# Side-chain edits in a minibinder against an Acetobacter DUF4154 protein

A helical methionine sits among phenylalanine, isoleucine and valine side chains at the binding site of this DUF4154 domain-containing protein from Acetobacter. The binder is a 78-residue helical miniprotein. All structures are computed, and every effect on binding is a judgement from a modelled interface, not a measurement.

Target: MITACALSHGLFIAMSFRAHAFDSKDVNILRETLHFIVPPPKGEITVAVVYNPAVTGSVQEAQQISKAFSDTSQGVDIVMHAFPVSLDGLNRSTFAAVVSANGAGTPTLKNALSSHHAVCVTGHLDQVESGSCQIYLTSRPTVDIRLNQDATDAADVHFATAFRIMVRTL

Starting binder: MSDTGYSLAELARDPERARRLYRRLRGNPGFTRKQKEAVDEFFAELAEATDAELERDDDKFLRLLKLAGRTFAEAARR

The predicted pose of the binder on its target:
């Protein structure tokens, strides 16, 4: 009985890591999307990379994402200091933006975004479709950016109208 | 607003709408010289782009995204 479950968990972990390859290209695209926020951030901001400790691979994804931010901080107009944080720690943290790892798209995330009026970006489309995060962003196989307008309204985050010209609205 | 927006491809295929948007942005008295130049560059690039380039050429898409976000997004916020 226990033996059969181990094989399923191993495959799931491997698939999760491959589906969430957030790298320096994704960080640069995120930086460009921040220019559409009203008012746009300038200088240095903090980015919370939120993970769900109950979801296998979530903390590892958050750590990988955070490292991608540190690798892309030279010569840029918006310096983003990223740190991993659990869902339980998110609301008491200070941040201007959130990147959400696998499994972190929950009501807790949605509530924290509303409380902080923070933008949320994720490589996990389900979190944007559900409205727990606002912007789906992937660079693979090509660049694809999607916006949930209702989720941005719920967080009281305002994007310039030109953003809807550039990206797909769900 | 009743309309949530158009893709770049939709704007590129509708030259009358693109021209109206260009004139509105280019005529904004609050724009600096650099912002006006970026508006000119954005619409020149859009006019030359094919649908395939807008959907599959990441470098062209990101260049257009950068031009829009750094220069005229503020004027389009209304």
């Amino acid at each position: 009985m226990i033996t059969a479950c181990a094989l399923s968990h191993g495959l799931f972990i491997a698939m999760s890591f491959r589906a969430h390859a957030f790298d320096s290209k994704d960080v640069n695209i995120l930086r460009e999307t921040l220019h559409f926020i009203v008012p746009p951030p300038k200088g240095e901001i903090t980015v919370a990379v939120v993970y769900n400790p109950a979801v296998t691979g979530s903390v590892q994804e958050a750590q990988q994402i955070s490292k991608a931010f540190s690798d892309t901080s030279q010569g840029v107009d918006i310096v983003m200091h990223a740190f991993p944080v659990s869902l339980d720690g998110l609301n008491r943290s200070t941040f201007a933006a959130v990147v959400s790892a696998n499994g972190a798209g929950t009501p807790t995330l949605k509530n924290a975004l509303s409380s902080h009026h923070a933008v949320c970006v994720t490589g996990h489309l389900d979190q944007v479709e559900s409205g727990s995060c606002q912007i789906y962003l992937t660079s693979r196989p090509t660049v694809d950016i999607r916006l949930n307008q209702d989720a941005t309204d719920a967080a009281d985050v305002h994007f310039a109208t030109a953003f809807r010209i550039m990206v797909r609205t769900l | 607003m009743s309309d949530t927006g158009y893709s770049l491809a939709e704007l590129a295929r509708d030259p009358e709408r693109a021209r109206r948007l260009y004139r509105r942005l280019r005529g904004n008295p609050g724009f600096t010289r650099k912002q006006k130049e970026a508006v000119d560059e954005f619409f020149a690039e859009l006019a030359e782009a094919t649908d395939a380039e807008l959907e599959r050429d990441d470098d062209k898409f990101l260049r257009l995204l950068k031009l829009a976000g750094r220069t005229f997004a503020e004027a389009a916020r209304r």

Initially, binder helix 5 supplies most contacts. Its F61, L65 and A68 meet target M166, while its D58 and R70 form salt bridges with target K25 and E32, respectively. Each variant is built on, and compared with, the best design so far.

## F42L/L64A

F42L/L64A is predicted to weaken binding sharply. Binder F42 in helix 3 rests against target M166, and L64 in helix 5 grazes it. With both shortened, no reliable complex emerges. Lost hydrophobic cover is a plausible cause, though the edits cannot be separated.

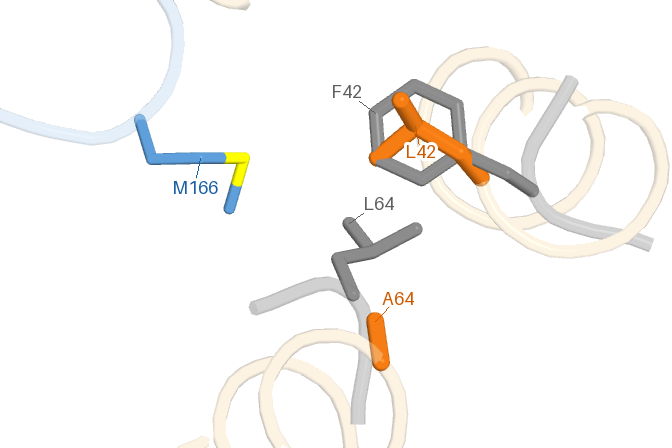
F42L/L64A on the earlier pose near target M166, with old side chains gray, new ones orange and target residues blue. In every panel, a dashed line is a polar contact in that particular model; some don't hold up in repeat predictions, and the text doesn't count them.

## E55N

If E55N is applied, predicted binding falls. Either side chain in helix 4 only brushes target T142. The pose shifts, bringing binder L21 against target I165 but breaking binder L8's backbone hydrogen bond to that residue, which may account for the decline.

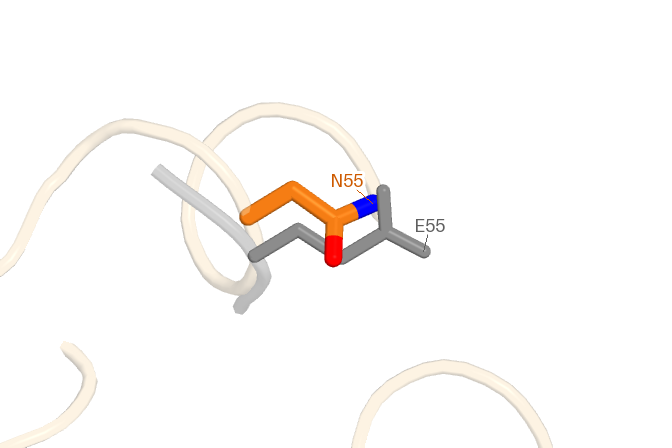
E55N, with no target residue close enough to draw.

## L64F/L65I

Turning to L64F/L65I, the modelled effect is severe harm. Binder L65 originally contacts target E32, F36 and M166, whereas the variant has no dependable placement. An aromatic ring beside a beta-branched residue may fit poorly in this part of helix 5.

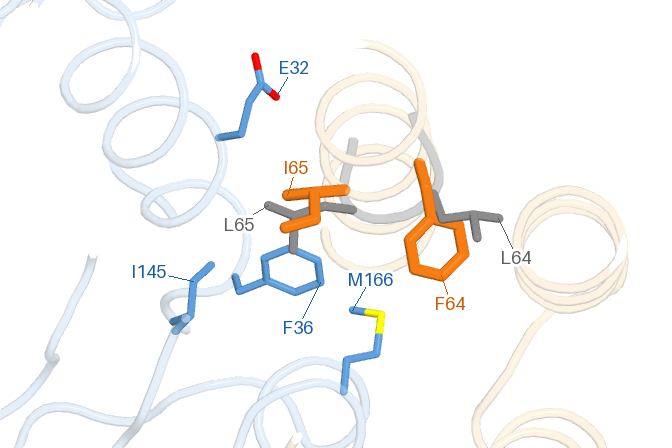
L64F/L65I with target E32, F36, I145 and M166.

## R24H

R24H is expected to strengthen binding and is carried forward. The arginine in helix 2 has no persistent partner, but the compact histidine ring lies against target T161 and I165.

The pose also shifts. Binder E10 gains a salt bridge to target R168, and binder R17 contacts target I165 and hydrogen-bonds to its backbone. Binder L8 and F42 leave target M166, and L8 loses its bond to I165. The benefit may reflect this whole rearrangement.

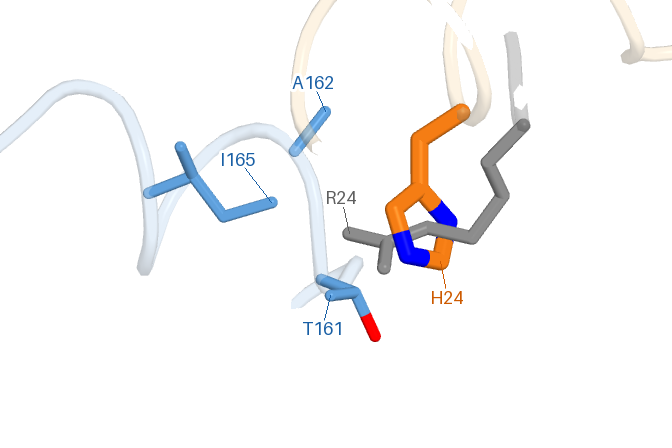
R24H with target T161, A162 and I165, the old binder laid onto the new pose.

## A9L

With A9L in place, computed binding goes down. Neither residue in helix 1 steadily touches the target, yet the pose moves: the earlier contacts of binder L8 and F42 return, and those just gained by E10 and R17 disappear. This reversal suggests that the newer arrangement is preferred.

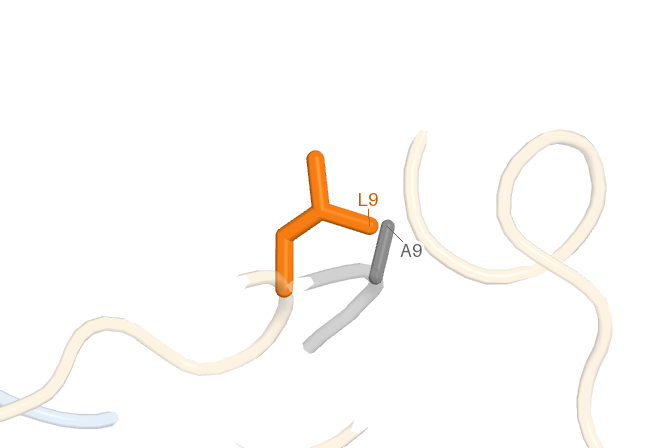
A9L with the old binder laid onto the new pose and no target residue within drawing range.

## L21M/E55M

For L21M/E55M, the prediction is much poorer binding. Binder L21 in helix 2 spans target A162, I165 and M166, while E55 scarcely reaches target T142. The variant cannot be positioned with confidence. Flexible methionine may fill the leucine's place less well, but neither edit is isolated.

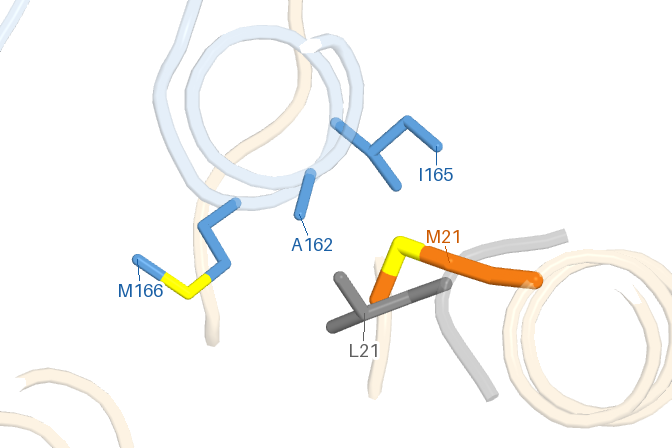
L21M on the earlier pose, with target A162, I165 and M166.

## D58E/K66E

D58E/K66E is expected to weaken binding. The longer binder E58 forms a salt bridge with target K25 but gives up aspartate's contact with T142 and hydrogen bond to the V143 backbone. Binder E66 puts a negative charge beside target E32, where lysine was complementary. Either change could outweigh a new salt bridge between binder R77 and target D77.

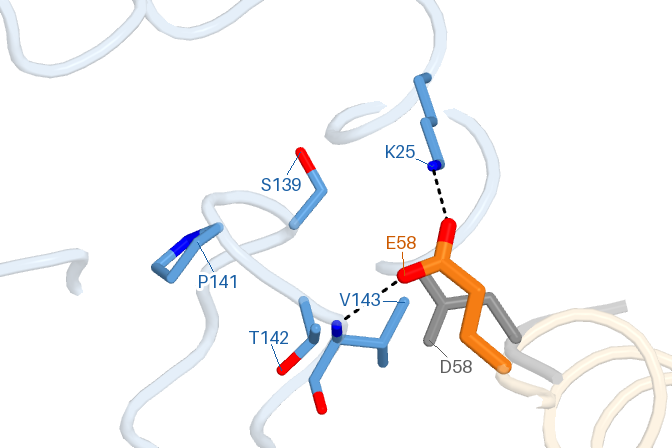
D58E with target K25, T142 and V143.

## S7T/T50S

If S7T/T50S is applied, predicted binding rises, and both edits are kept. In helix 1, T7 retains serine's contact with target V167 but loses its hydrogen bond to the M166 backbone. Loop position 50 has no steady partner either way.

Elsewhere, binder F72 moves from target A162 to V38, and binder R77 pairs with target D77. The contacts at the edited positions do not explain the gain.

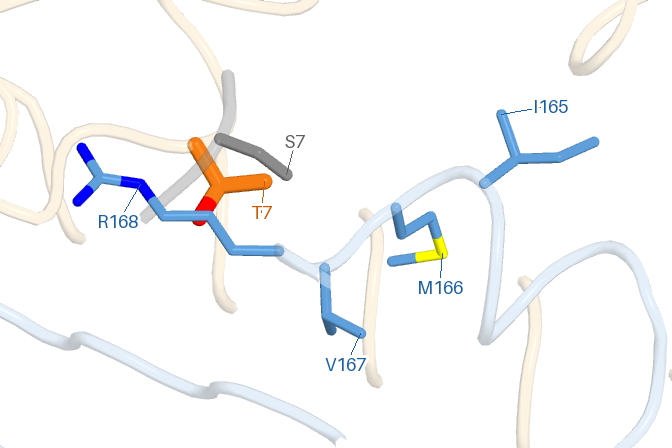
S7T with target I165, M166, V167 and R168.

## E10L

As for E10L, it hurts modelled binding. The glutamate in helix 1 forms a salt bridge with target R168, whereas leucine finds no lasting contact. This single edit supports a role for the charge pair.

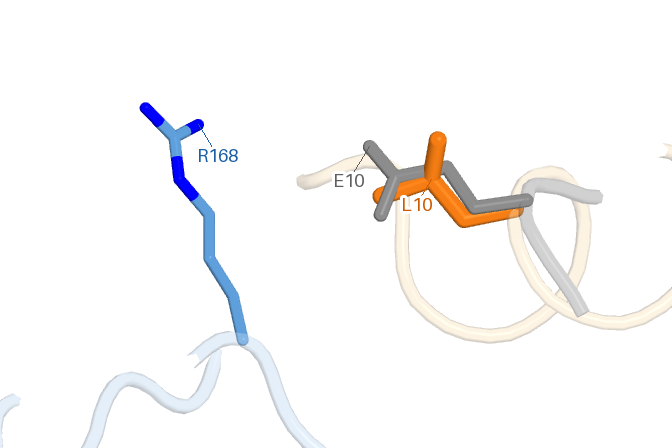
E10L beside target R168.

## S2Q

S2Q is expected to leave binding about unchanged and is not retained. The backbone hydrogen bond between this binder loop position and target R168 disappears, and glutamine adds no stable contact. That bond appears dispensable.

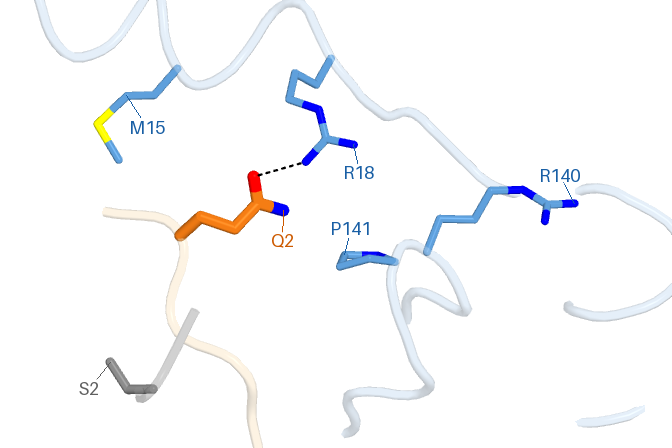
S2Q with target M15, R18, R140 and P141, the old binder laid onto the new pose.

## Y6I/F72E

With Y6I/F72E, predicted binding declines. Binder loop position 6 trades target T142 for M166 and V167. In helix 5, E72 keeps phenylalanine's contacts with target F36 and A160, loses V38, and hydrogen-bonds to the A162 backbone. Binder R70 gains polar contacts while R77 loses its salt bridge. A carboxylate on this nonpolar patch may be costly, although Y6I could also contribute.

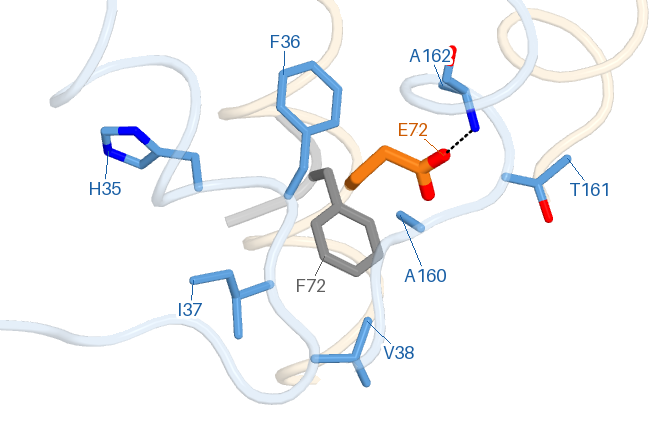
F72E with target F36, V38, A160 and A162.

## L64E

In the case of L64E, modelled binding suffers greatly. Binder L64 now lies against target M166, and glutamate there leaves no credible pose. Burying a charge beside methionine is probably unfavorable. The alanine and phenylalanine variants fare similarly, consistent with a preference for leucine, though both carry second edits.

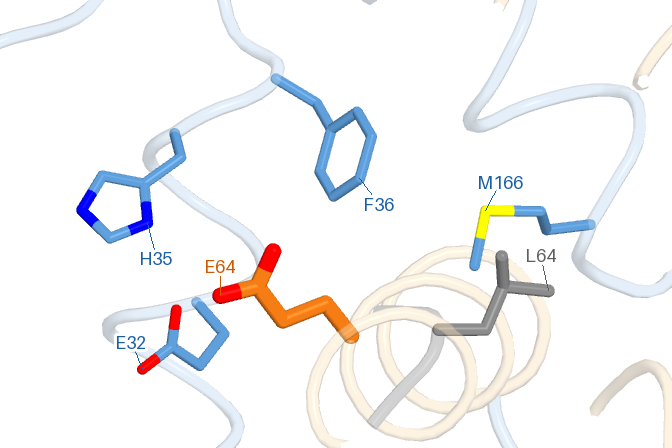
L64E on the earlier pose, with target E32, H35, F36 and M166.

## L21M/D58E

L21M/D58E is predicted to weaken binding substantially. Binder M21 touches the same target residues as leucine. Binder E58 loses target T142, but keeps the V143 hydrogen bond and gains a salt bridge with K25. These modest differences do not explain so large a drop, and each edit occurs only in combination.

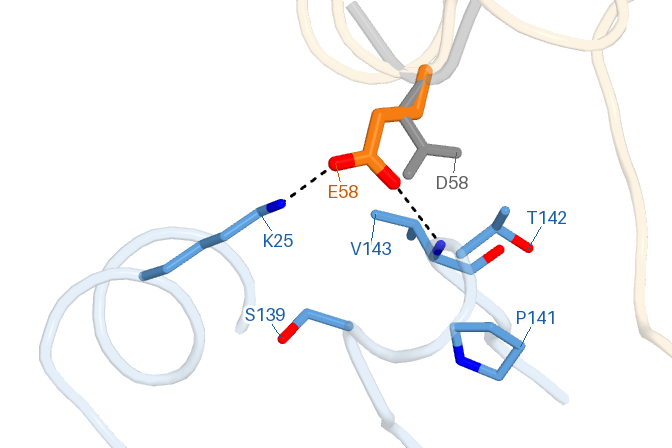
D58E with target K25, S139, P141, T142 and V143.

## R20Y/A68I

If R20Y/A68I is applied, computed binding drops. Binder Y20 in helix 2 meets target I165 as arginine does, and I68 in helix 5 adds target M166 to alanine's contact with F36. However, binder F61 loses target I145, and F72 slips from V38 to A162. Extra bulk may displace neighbors despite adding hydrophobic contact.

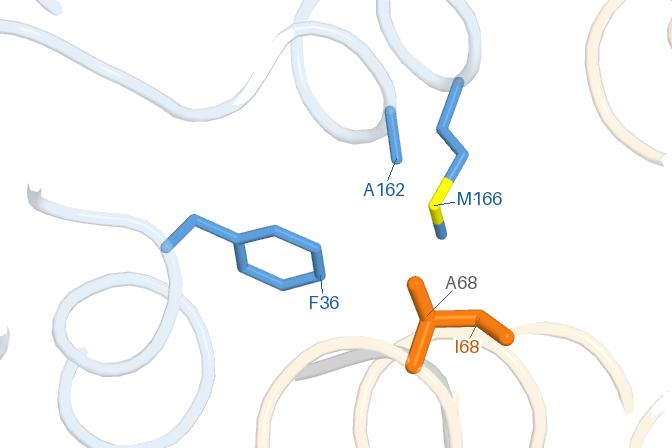
A68I with target F36, A162 and M166.

## G69W

Turning to G69W, predicted binding is badly damaged. The glycine in helix 5 lightly touches target H35 and F36, and the tryptophan variant yields no trustworthy complex. The helices probably approach too closely here to admit an indole ring.

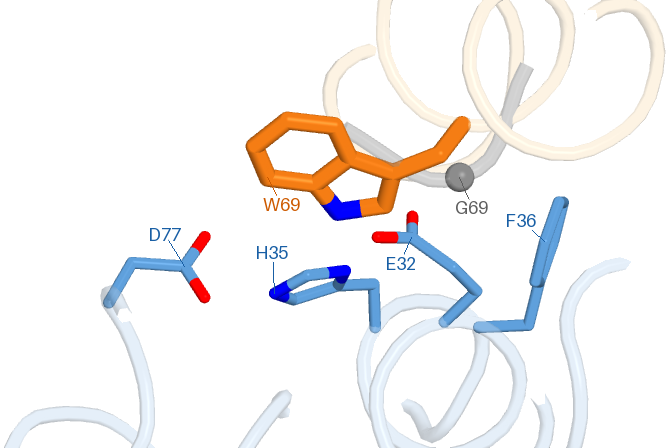
G69W with target E32, H35, F36 and D77.

## L65M

L65M is expected to have little effect on binding and is not adopted. Methionine keeps contact with target E32 and exchanges F36, F163 and M166 for T33 and I145, with a few contacts changing elsewhere. The pocket seems to accept either hydrophobic chain.

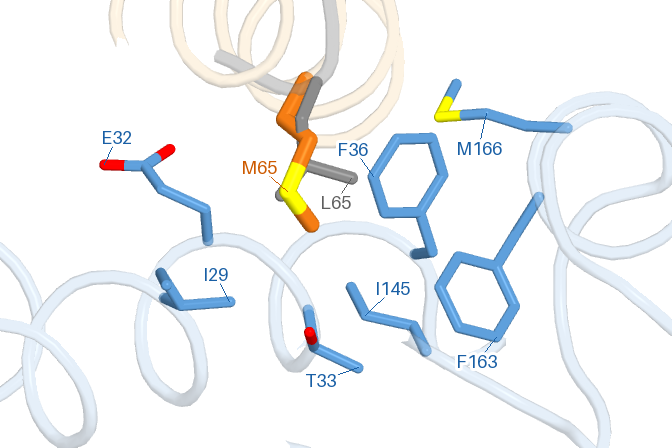
L65M with target E32, T33, F36, I145, F163 and M166.

## R70L

With R70L, modelled binding decreases. The arginine in helix 5 forms a salt bridge with target E32 and leans on H35, while leucine does neither. Binder R17, F61 and R77 also lose contacts, suggesting that the long, charged side chain helps seat the wider interface.

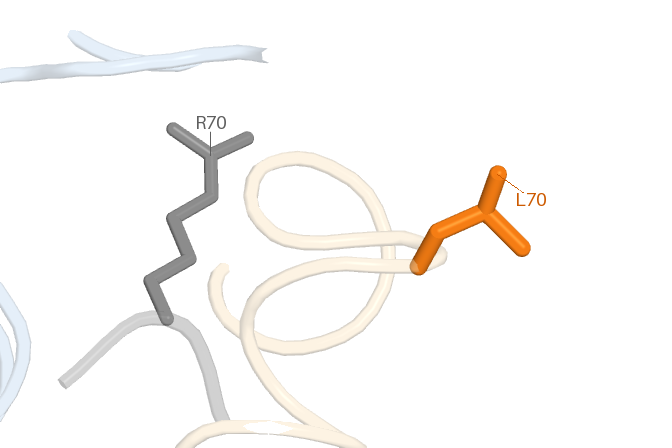
R70L with the old binder laid onto the new pose and no target residue near enough to show.

## G30E

For G30E, the prediction is improved binding, and the edit is kept. This binder loop position has no consistent target contact before or after, and binder F72 merely moves from target V38 back to A162. The contacts leave the gain unexplained.

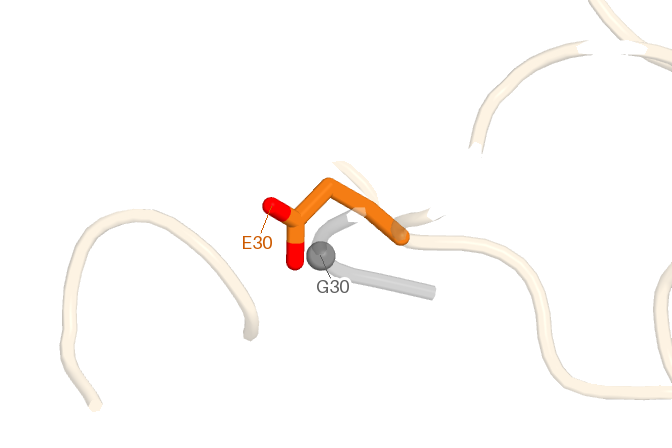
G30E, with no target residue within drawing range.

## The resulting design

The best design overall carries S7T/R24H/G30E/T50S. Its interface is modelled confidently, and its predicted binding is far better than that of the starting binder.

Final binder: MSDTGYTLAELARDPERARRLYRHLRGNPEFTRKQKEAVDEFFAELAEASDAELERDDDKFLRLLKLAGRTFAEAARR

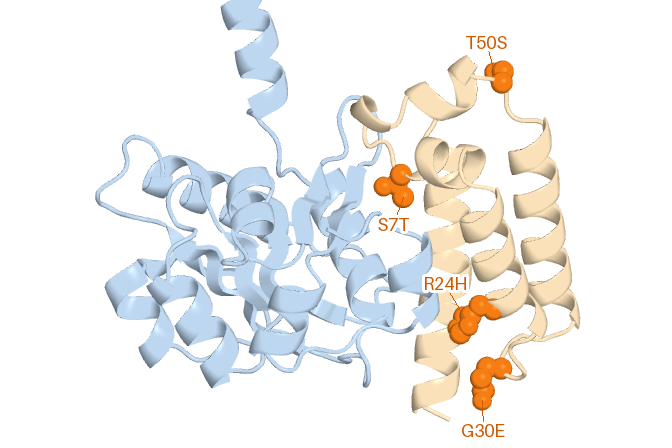
The final complex, with the target pale blue, the binder pale orange and side chains differing from the start as orange spheres.

## What the predictions favor

The predictions favor hydrophobic cover around target M166 and F36. Binder L21, F61 and L64 surround the methionine, while L65, A68 and F72 meet the phenylalanine. Leucine or methionine serves at binder position 65, and position 69 appears to need a very small residue. In helix 2, histidine is preferred over arginine at position 24, facing target T161 and A162.

Around this core, the models favor complementary charges: binder E10 with target R168, and binder R70 with target E32. The final interface also pairs binder D58 with target K25 and binder R77 with target D77.

The clearest changes to avoid are glutamate at binder position 64, tryptophan at 69, and leucine in place of E10 or R70. A9L and E55N also fare poorly, with shifts in pose despite little direct contact. Paired edits argue more tentatively against methionine at 21, glutamate at 58, 66 or 72, and added bulk at 68.